Target: HPr family phosphocarrier protein

Target sequence: MTEKTVVIGSSLDARQAALFVQTASKFDCNIQVAIGDKKINAKSIMGTIALGIVEGQTAVITADGRDEGNAAEELCRLLA

Starting nanobody, numbered sequentially: EVQLVESGGGLVQPGGSLRLSCAASGFISRILAVGWFRQAPGQEREFVALILWRGGSTDYSDSAKGRFTISRDNAKNTVYLQMNSLKPEDTGVYFCAAARFMSNGRSASDYDYWGQGTQVTVSS

This is the structural model for those sequences.
Amino acid sequence: MTEKTVVIGSSLDARQAALFVQTASKFDCNIQVAIGDKKINAKSIMGTIALGIVEGQTAVITADGRDEGNAAEELCRLLA
Amino acid sequence: EVQLVESGGGLVQPGGSLRLSCAASGFISRILAVGWFRQAPGQEREFVALILWRGGSTDYSDSAKGRFTISRDNAKNTVYLQMNSLKPEDTGVYFCAAARFMSNGRSASDYDYWGQGTQVTVSS
């Protein structure tokens, strides 16, 4: 299991949220995004939109599985 | 992106003190943490201390605990490393580094931006 913390560099609109989910879905692992006490599955478009990813928030990416290191790194890079 | 400039290094006798400064500029709103690392000749960069950019929480290596203090001046976007009770084994080049994301912040690979370093020499 890999856990990384990131400060959101720019807010995600619907298009950017779709790209984030599409990217997360490429990896063979379970991926969670947490902001405060809200947690969602990174492969869920509805969850990602509902989370409301906004510039300046601190997010925690948790990846658990085969590609966990690459998944956490790439998703943090998208959000930073 | 983010630029980091270290200063304050020098020659000091054992038991002495030194304060290093790291001035941050550029897209600093995206910084999660600033860390200090040191490198002795022939060695890998070694974690010394970090401070979270937001909230100001700190972490120290075992060798730094009780002797070194990391702090931040929010108004100047400057991070300091106060080094007390210096020993010859503290000799090396000290680097300031900034991370936009990290695991625990203790690994050099967590940091994307690096200063050029400032020499600290502790010798009689």

All structures here are computed, and the effects on binding are estimates that no experiment has tested.

## Variant 1: R30Y and F101Y

Predicted annotation for R30Y with F101Y: affinity-enhancing. In the binder's CDR3, F101 lies against target V6, the helix residues E73, C76 and R77, and nearby A80. Y101 keeps these contacts and adds a hydrogen bond to E73. In CDR1, R30 rests against target G9, while Y30 also reaches V7, E55 and G56 and hydrogen-bonds to E55. Binder R100 also no longer sits close to the like-charged target R77.

Either tyrosine could contribute, and this variant cannot separate them. It becomes the current lead.

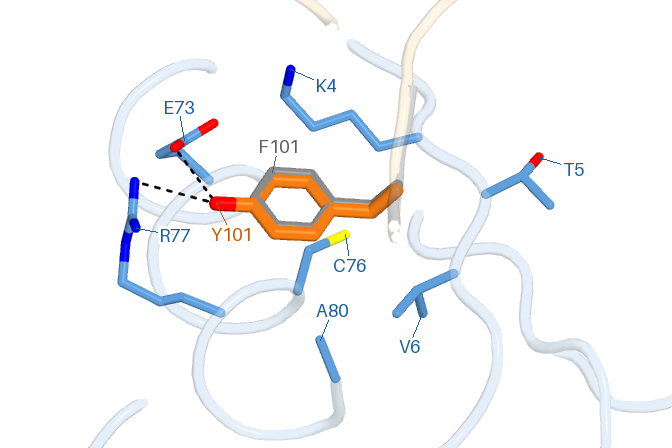
F101Y, with the old side chain in gray, the new one in orange, and target residues including V6, E73, C76 and R77 in blue. Throughout, dashed lines are the polar contacts of just the one model drawn; only those that persist from model to model count as bonds in the text.

## Variant 2: I31V and M102F

The I31V/M102F variant's predicted grip on the target is far looser than the current lead's. Binder I31 in CDR1 only grazes target V7, whereas M102 in CDR3 forms a backbone-to-backbone hydrogen bond with target T5, on a strand. The variant cannot be placed reliably on the target, so its contacts are unknown. Neither edit is kept.

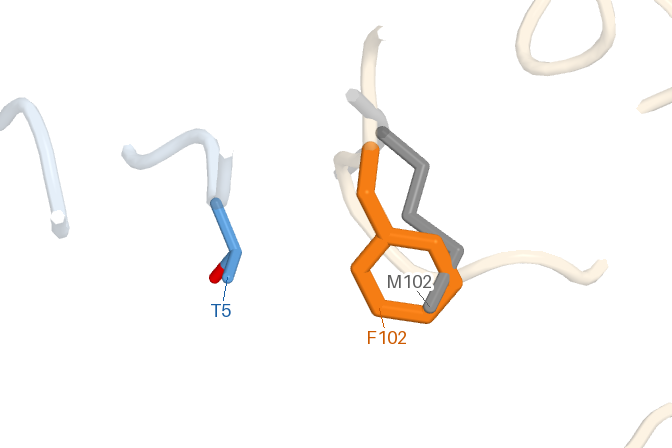
M102F beside target T5, overlaid on the current lead's pose.

## Variant 3: Y30K and Y101E

According to the structural model, Y30K with Y101E greatly decreases binding. Two aromatic rings that hydrogen-bond to target glutamates give way to flexible, charged side chains, and no dependable complex emerges. Binder E101 would put a negative charge near target E73 and cover the nonpolar V6, C76 and A80 poorly, a plausible cause that this pair does not isolate. Both edits are dropped.

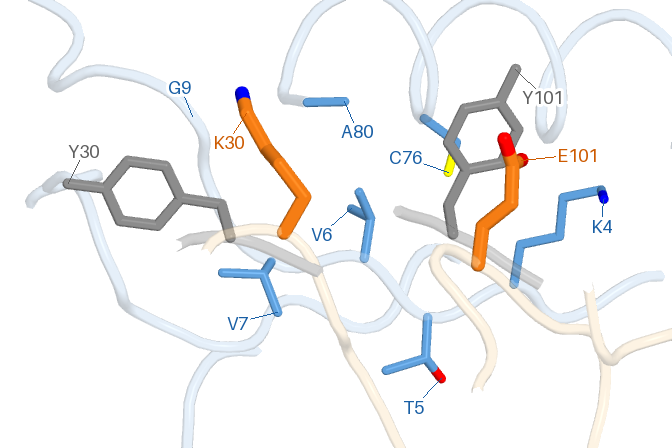
Y101E and Y30K with target residues including V6, V7, G9, C76 and A80.

## Variant 4: Y101F

Should the binder carry Y101F, its affinity is expected to fall sharply. This reversal removes only the hydroxyl that bonds to target E73, yet the binding mode becomes uncertain. The hydroxyl therefore appears important, at least alongside binder Y30, although F101 does occupy this site in the starting design. Y101 stays.

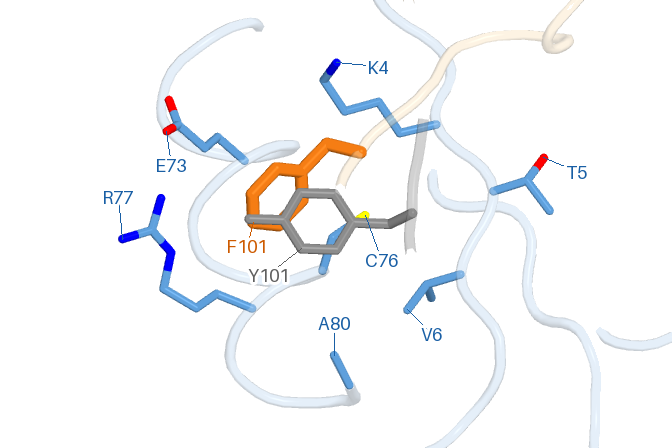
Y101F with target residues including V6, E73, C76 and R77.

## Variant 5: M102F

Predicted annotation for M102F alone: strongly affinity-reducing. Binder M102 bonds to target T5 through its backbone, which phenylalanine could in principle also do, but the variant has no trustworthy placement. A rigid ring may not fit where flexible methionine lets the backbones meet. The edit is enough to account for variant 2 and is discarded.

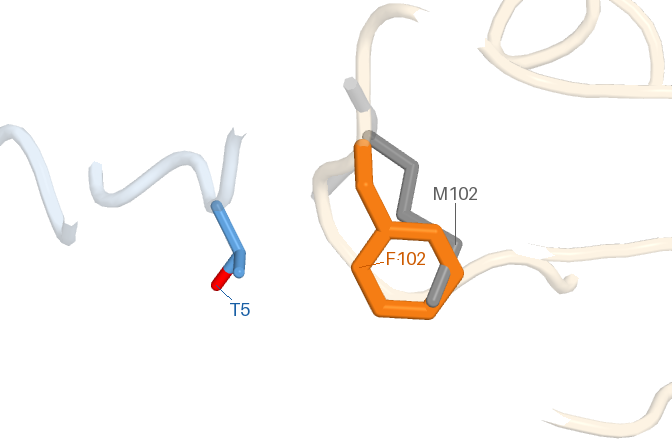
M102F and target T5, with the variant superimposed on the current lead.

## Variant 6: L32F

With L32F, the modeled grip on the target is much looser than before. Binder L32 in CDR1 sits against the target's strand residues T5 and V7, while the contacts of F32 cannot be assigned. The larger, flat ring may be too bulky for a spot that accommodates leucine. L32 is retained.

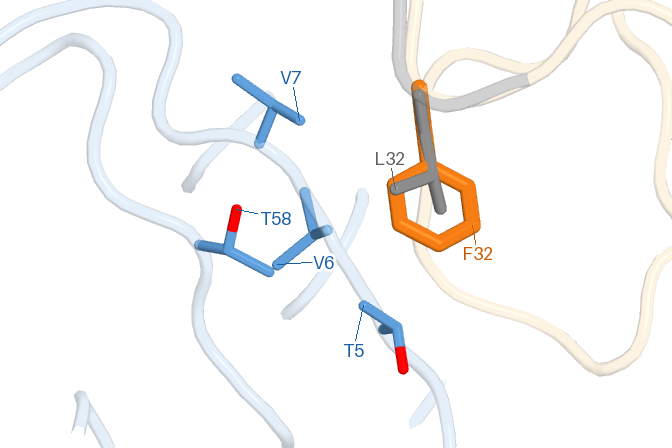
L32F near target T5, V6, V7 and T58, overlaid on the current lead's pose.

## Variant 7: R100W

According to the structural model, R100W sharply decreases binding. Binder R100 in CDR3 pairs its backbone with that of target V7 and leans on A80. With tryptophan, no convincing arrangement is found, perhaps because the bulky indole hinders this backbone pairing. The current lead is unchanged.

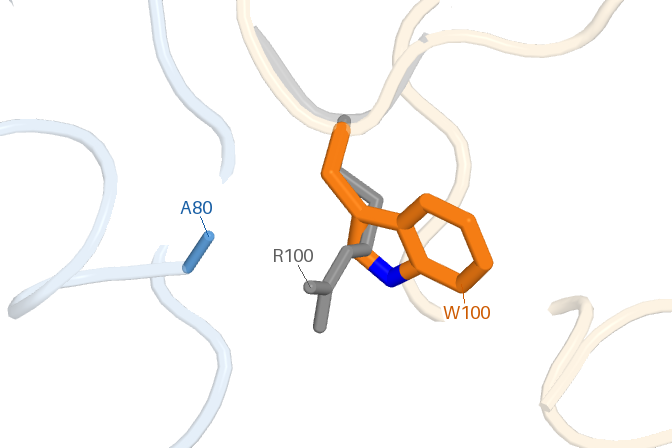
R100W near target A80, shown in the current lead's pose.

## Variant 8: Y101H

Should the binder carry Y101H, its predicted affinity drops steeply. Binder Y101 both covers the patch around target V6 and C76 and bonds to E73, whereas the position of H101 is unresolved. Histidine can form hydrogen bonds, but it is shorter and more polar, and probably cannot do both jobs. The edit is not kept.

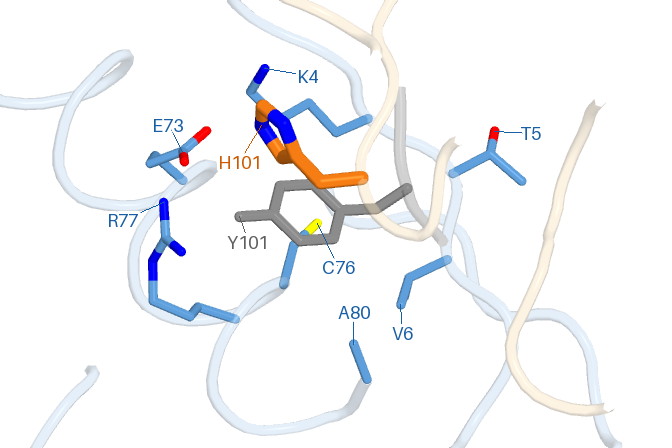
Y101H overlaid on the current lead's pose, with target residues including V6, E73, C76 and R77.

## Variant 9: G55D and D110E

Predicted annotation for G55D with D110E: affinity-enhancing. Binder position 55 in CDR2 has no consistent target contact before or after. In CDR3, D110 brushes target K4, and E110 makes no lasting contact. Elsewhere, binder S103 gains a hydrogen bond to the backbone of target E3, and binder Y30 loses its packing against target V7.

The edited residues' own contacts do not explain the gain, which may come indirectly from how CDR3 lies along the target strand. Both edits enter the current lead, with neither credited alone.

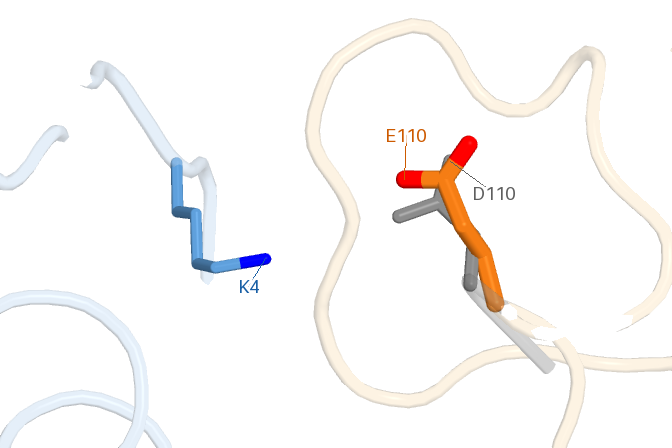
D110E beside target K4.

## Variant 10: R54S and M102F

The R54S/M102F variant's computed grip is far looser than the current lead's. Binder R54 in CDR2 hydrogen-bonds to the backbone of target G56, and M102 to that of T5. Neither bond can be assessed in the poorly defined new complex. Serine may be too short to reach G56, but M102F is already damaging alone in variant 5, so the effect of R54S is unknown. Both are dropped.

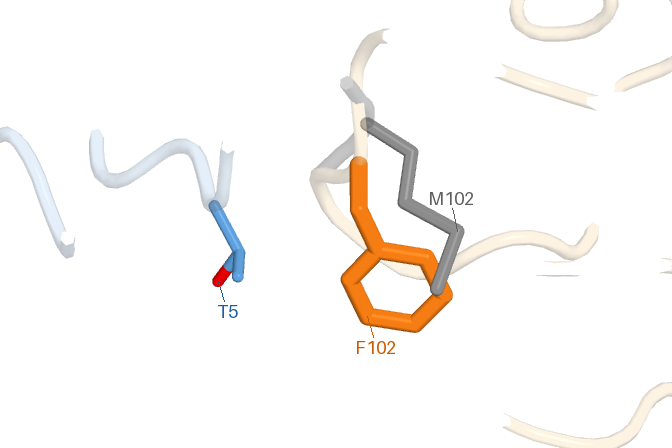
M102F next to target T5, laid onto the current lead's pose.

## Variant 11: R100W

According to the model, R100W on the updated lead greatly decreases binding. Binder R100 still has its backbone bond to target V7, and the tryptophan variant again lacks a credible position. G55D and D110E apparently do nothing to accommodate the ring, and R100 stays.

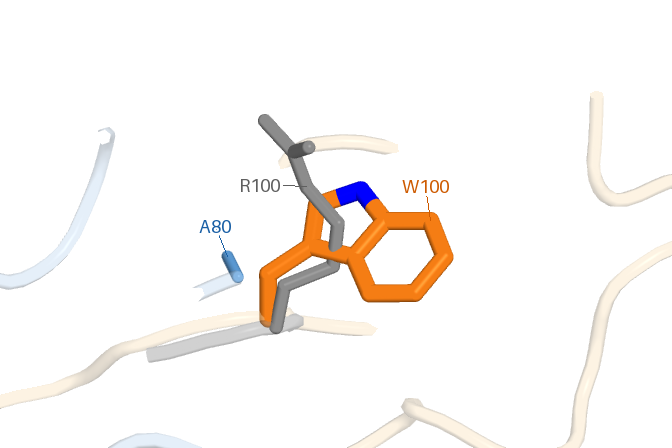
R100W and target A80, superimposed on the current lead.

## Variant 12: Y101W

Should the binder carry Y101W, a large fall in affinity is predicted. Tryptophan is aromatic but bulkier than tyrosine and lacks the hydroxyl that bonds to target E73. Its contacts cannot be established. The site between the target's strand and helix seems to need a particular shape and donor position more than extra ring surface. Y101 is retained.

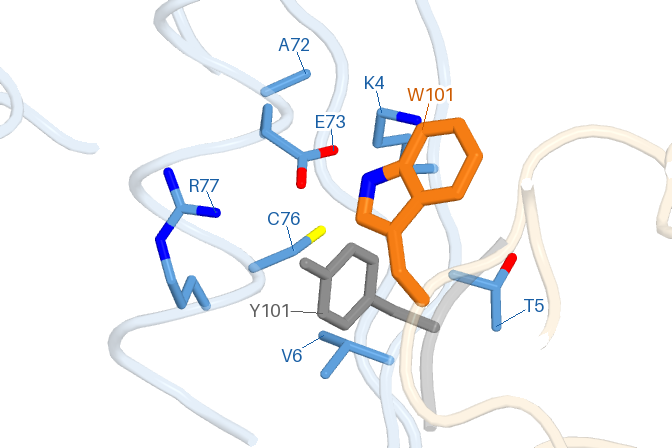
Y101W in the current lead's pose, with target residues including V6, A72, E73, C76 and R77.

## Variant 13: R54K

Predicted annotation for R54K: affinity-enhancing. Binder K54 keeps arginine's positive charge and its hydrogen bond to the backbone of target G56. The contacts leave the gain unexplained, though lysine's smaller tip may fit more easily. K54 joins the current lead.

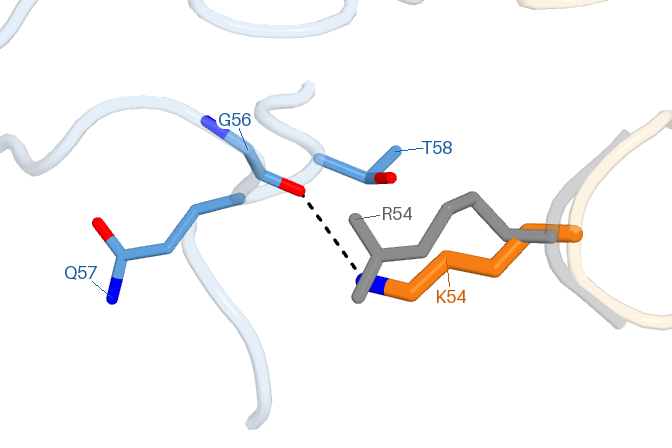
R54K with target G56, Q57 and T58.

## Variant 14: L32V and Y101T

The L32V/Y101T variant's predicted grip is much looser than before. Both edits introduce smaller, beta-branched side chains, and the binder's placement becomes unreliable. V32 may fall short of target T5 and V7, while T101 is unlikely to span from target V6 to E73. Their shares of the loss cannot be separated, and neither is kept.

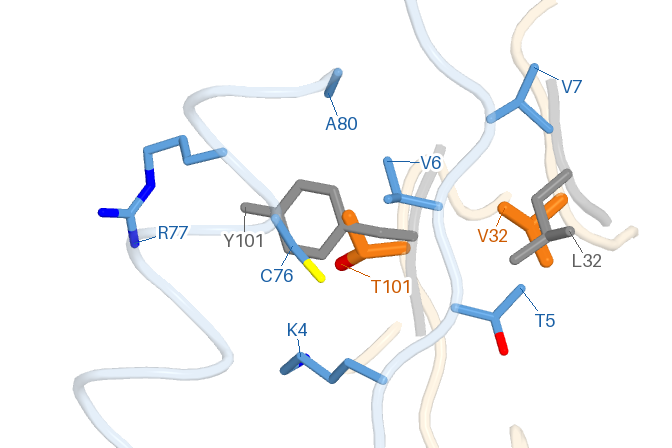
Y101T and L32V with target residues including T5, V6, V7, C76 and R77.

## Variant 15: Y30R

According to the structural model, Y30R increases binding. In the current lead, binder Y30 lies against target V7 and G56 and hydrogen-bonds to E55. The restored arginine only skims V7 and G9, so direct contacts do not account for the improvement. Longer-range attraction to target E55 is one possibility. R30 is carried forward, and the tyrosine's contacts appear dispensable in this background.

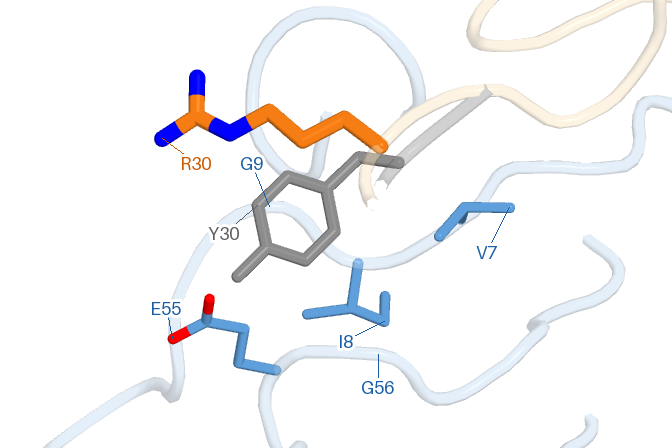
Y30R with target V7, I8, G9, E55 and G56.

## Variant 16: M102F

Should the updated lead carry M102F, its affinity is expected to fall steeply. The backbone bond between binder M102 and target T5 gives way to an uncertain binding mode. The edits adopted since variant 5 do not seem to make room for the ring, and M102 stays.

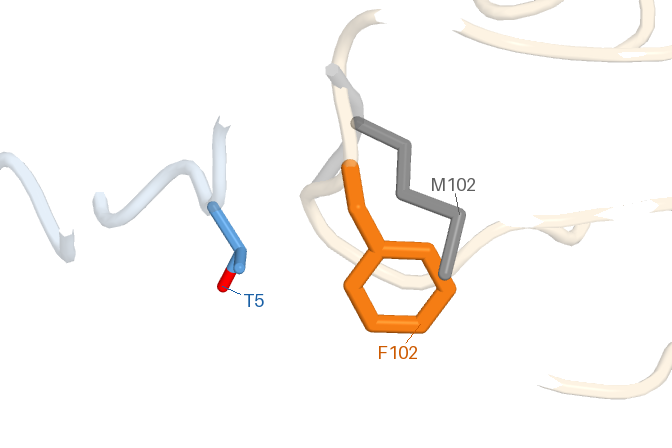
M102F by target T5, overlaid on the current lead.

## Variant 17: S57G and M102F

Predicted annotation for S57G with M102F: strongly affinity-reducing. Binder S57 in CDR2 has no persistent target contact, while M102 pairs with target T5. The variant's contacts are undetermined. M102F suffices to explain the loss, and any flexibility from glycine does not rescue it. Neither edit is adopted.

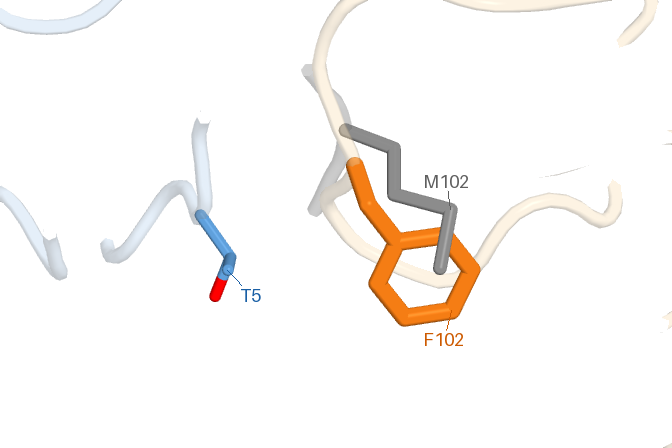
M102F with target T5.

## Variant 18: L32A and N104D

The L32A/N104D variant's modeled grip is far looser than the current lead's. Alanine removes most of the binder side chain that covers target T5 and V7, and N104D adds a charge at a CDR3 position with no regular target contact. No reliable complex results. Lost packing is the likelier cause, but neither edit is tested alone. Both are dropped.

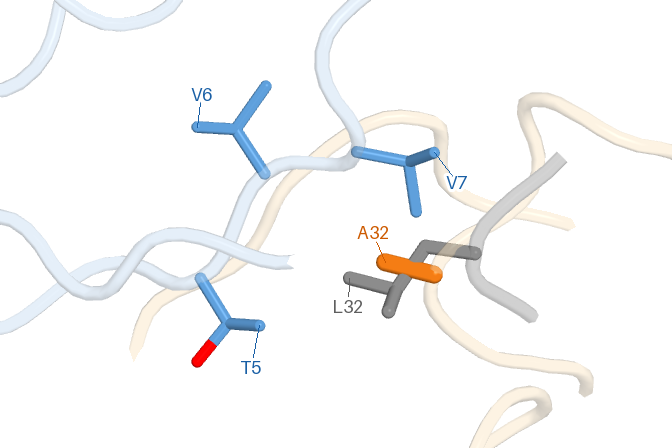
L32A with target T5, V6 and V7.

## What the target wants

The best design overall is variant 15, which differs from the start by R54K, G55D, F101Y and D110E. It is predicted to bind far better than the start, and its interface is modeled with confidence.

Final sequence: EVQLVESGGGLVQPGGSLRLSCAASGFISRILAVGWFRQAPGQEREFVALILWKDGSTDYSDSAKGRFTISRDNAKNTVYLQMNSLKPEDTGVYFCAAARYMSNGRSASEYDYWGQGTQVTVSS

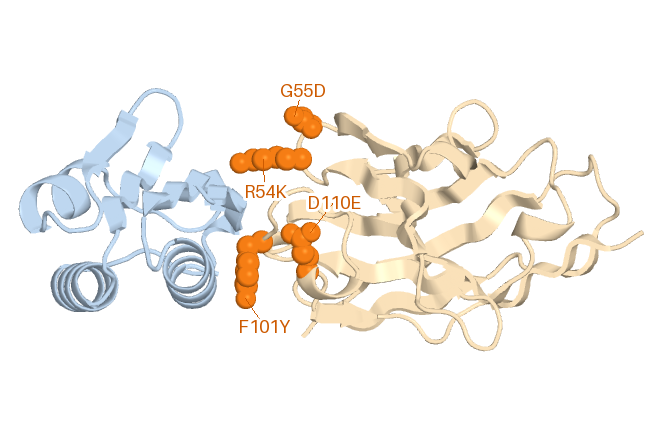
The final complex, with the target in pale blue, the binder in pale orange, and side chains that differ from the start as orange spheres.

The predictions favor a CDR3 that runs along the target's strand from E3 to V7. Binder R100 and M102 pair backbones with target V7 and T5, and binder S103 hydrogen-bonds to target K4 and the backbone of E3. Side chains matter even where the bond comes from the backbone: flexible R100 and M102 are strongly preferred to W100 and F102.

At binder position 101, the predictions favor tyrosine, with its ring against target V6, C76, R77 and A80 and its hydroxyl bonded to E73. Phenylalanine, histidine and tryptophan each fare much worse, as do paired edits containing glutamate or threonine.

Around this core, they favor leucine at binder position 32 against target T5 and V7, and lysine at 54 bonding to the backbone of target G56. F32 is best avoided, and smaller residues there are suspect, though seen only in pairs. Binder R30 and the D55/E110 pair are favored despite little direct contact, so more contacts do not by themselves mean better predicted binding.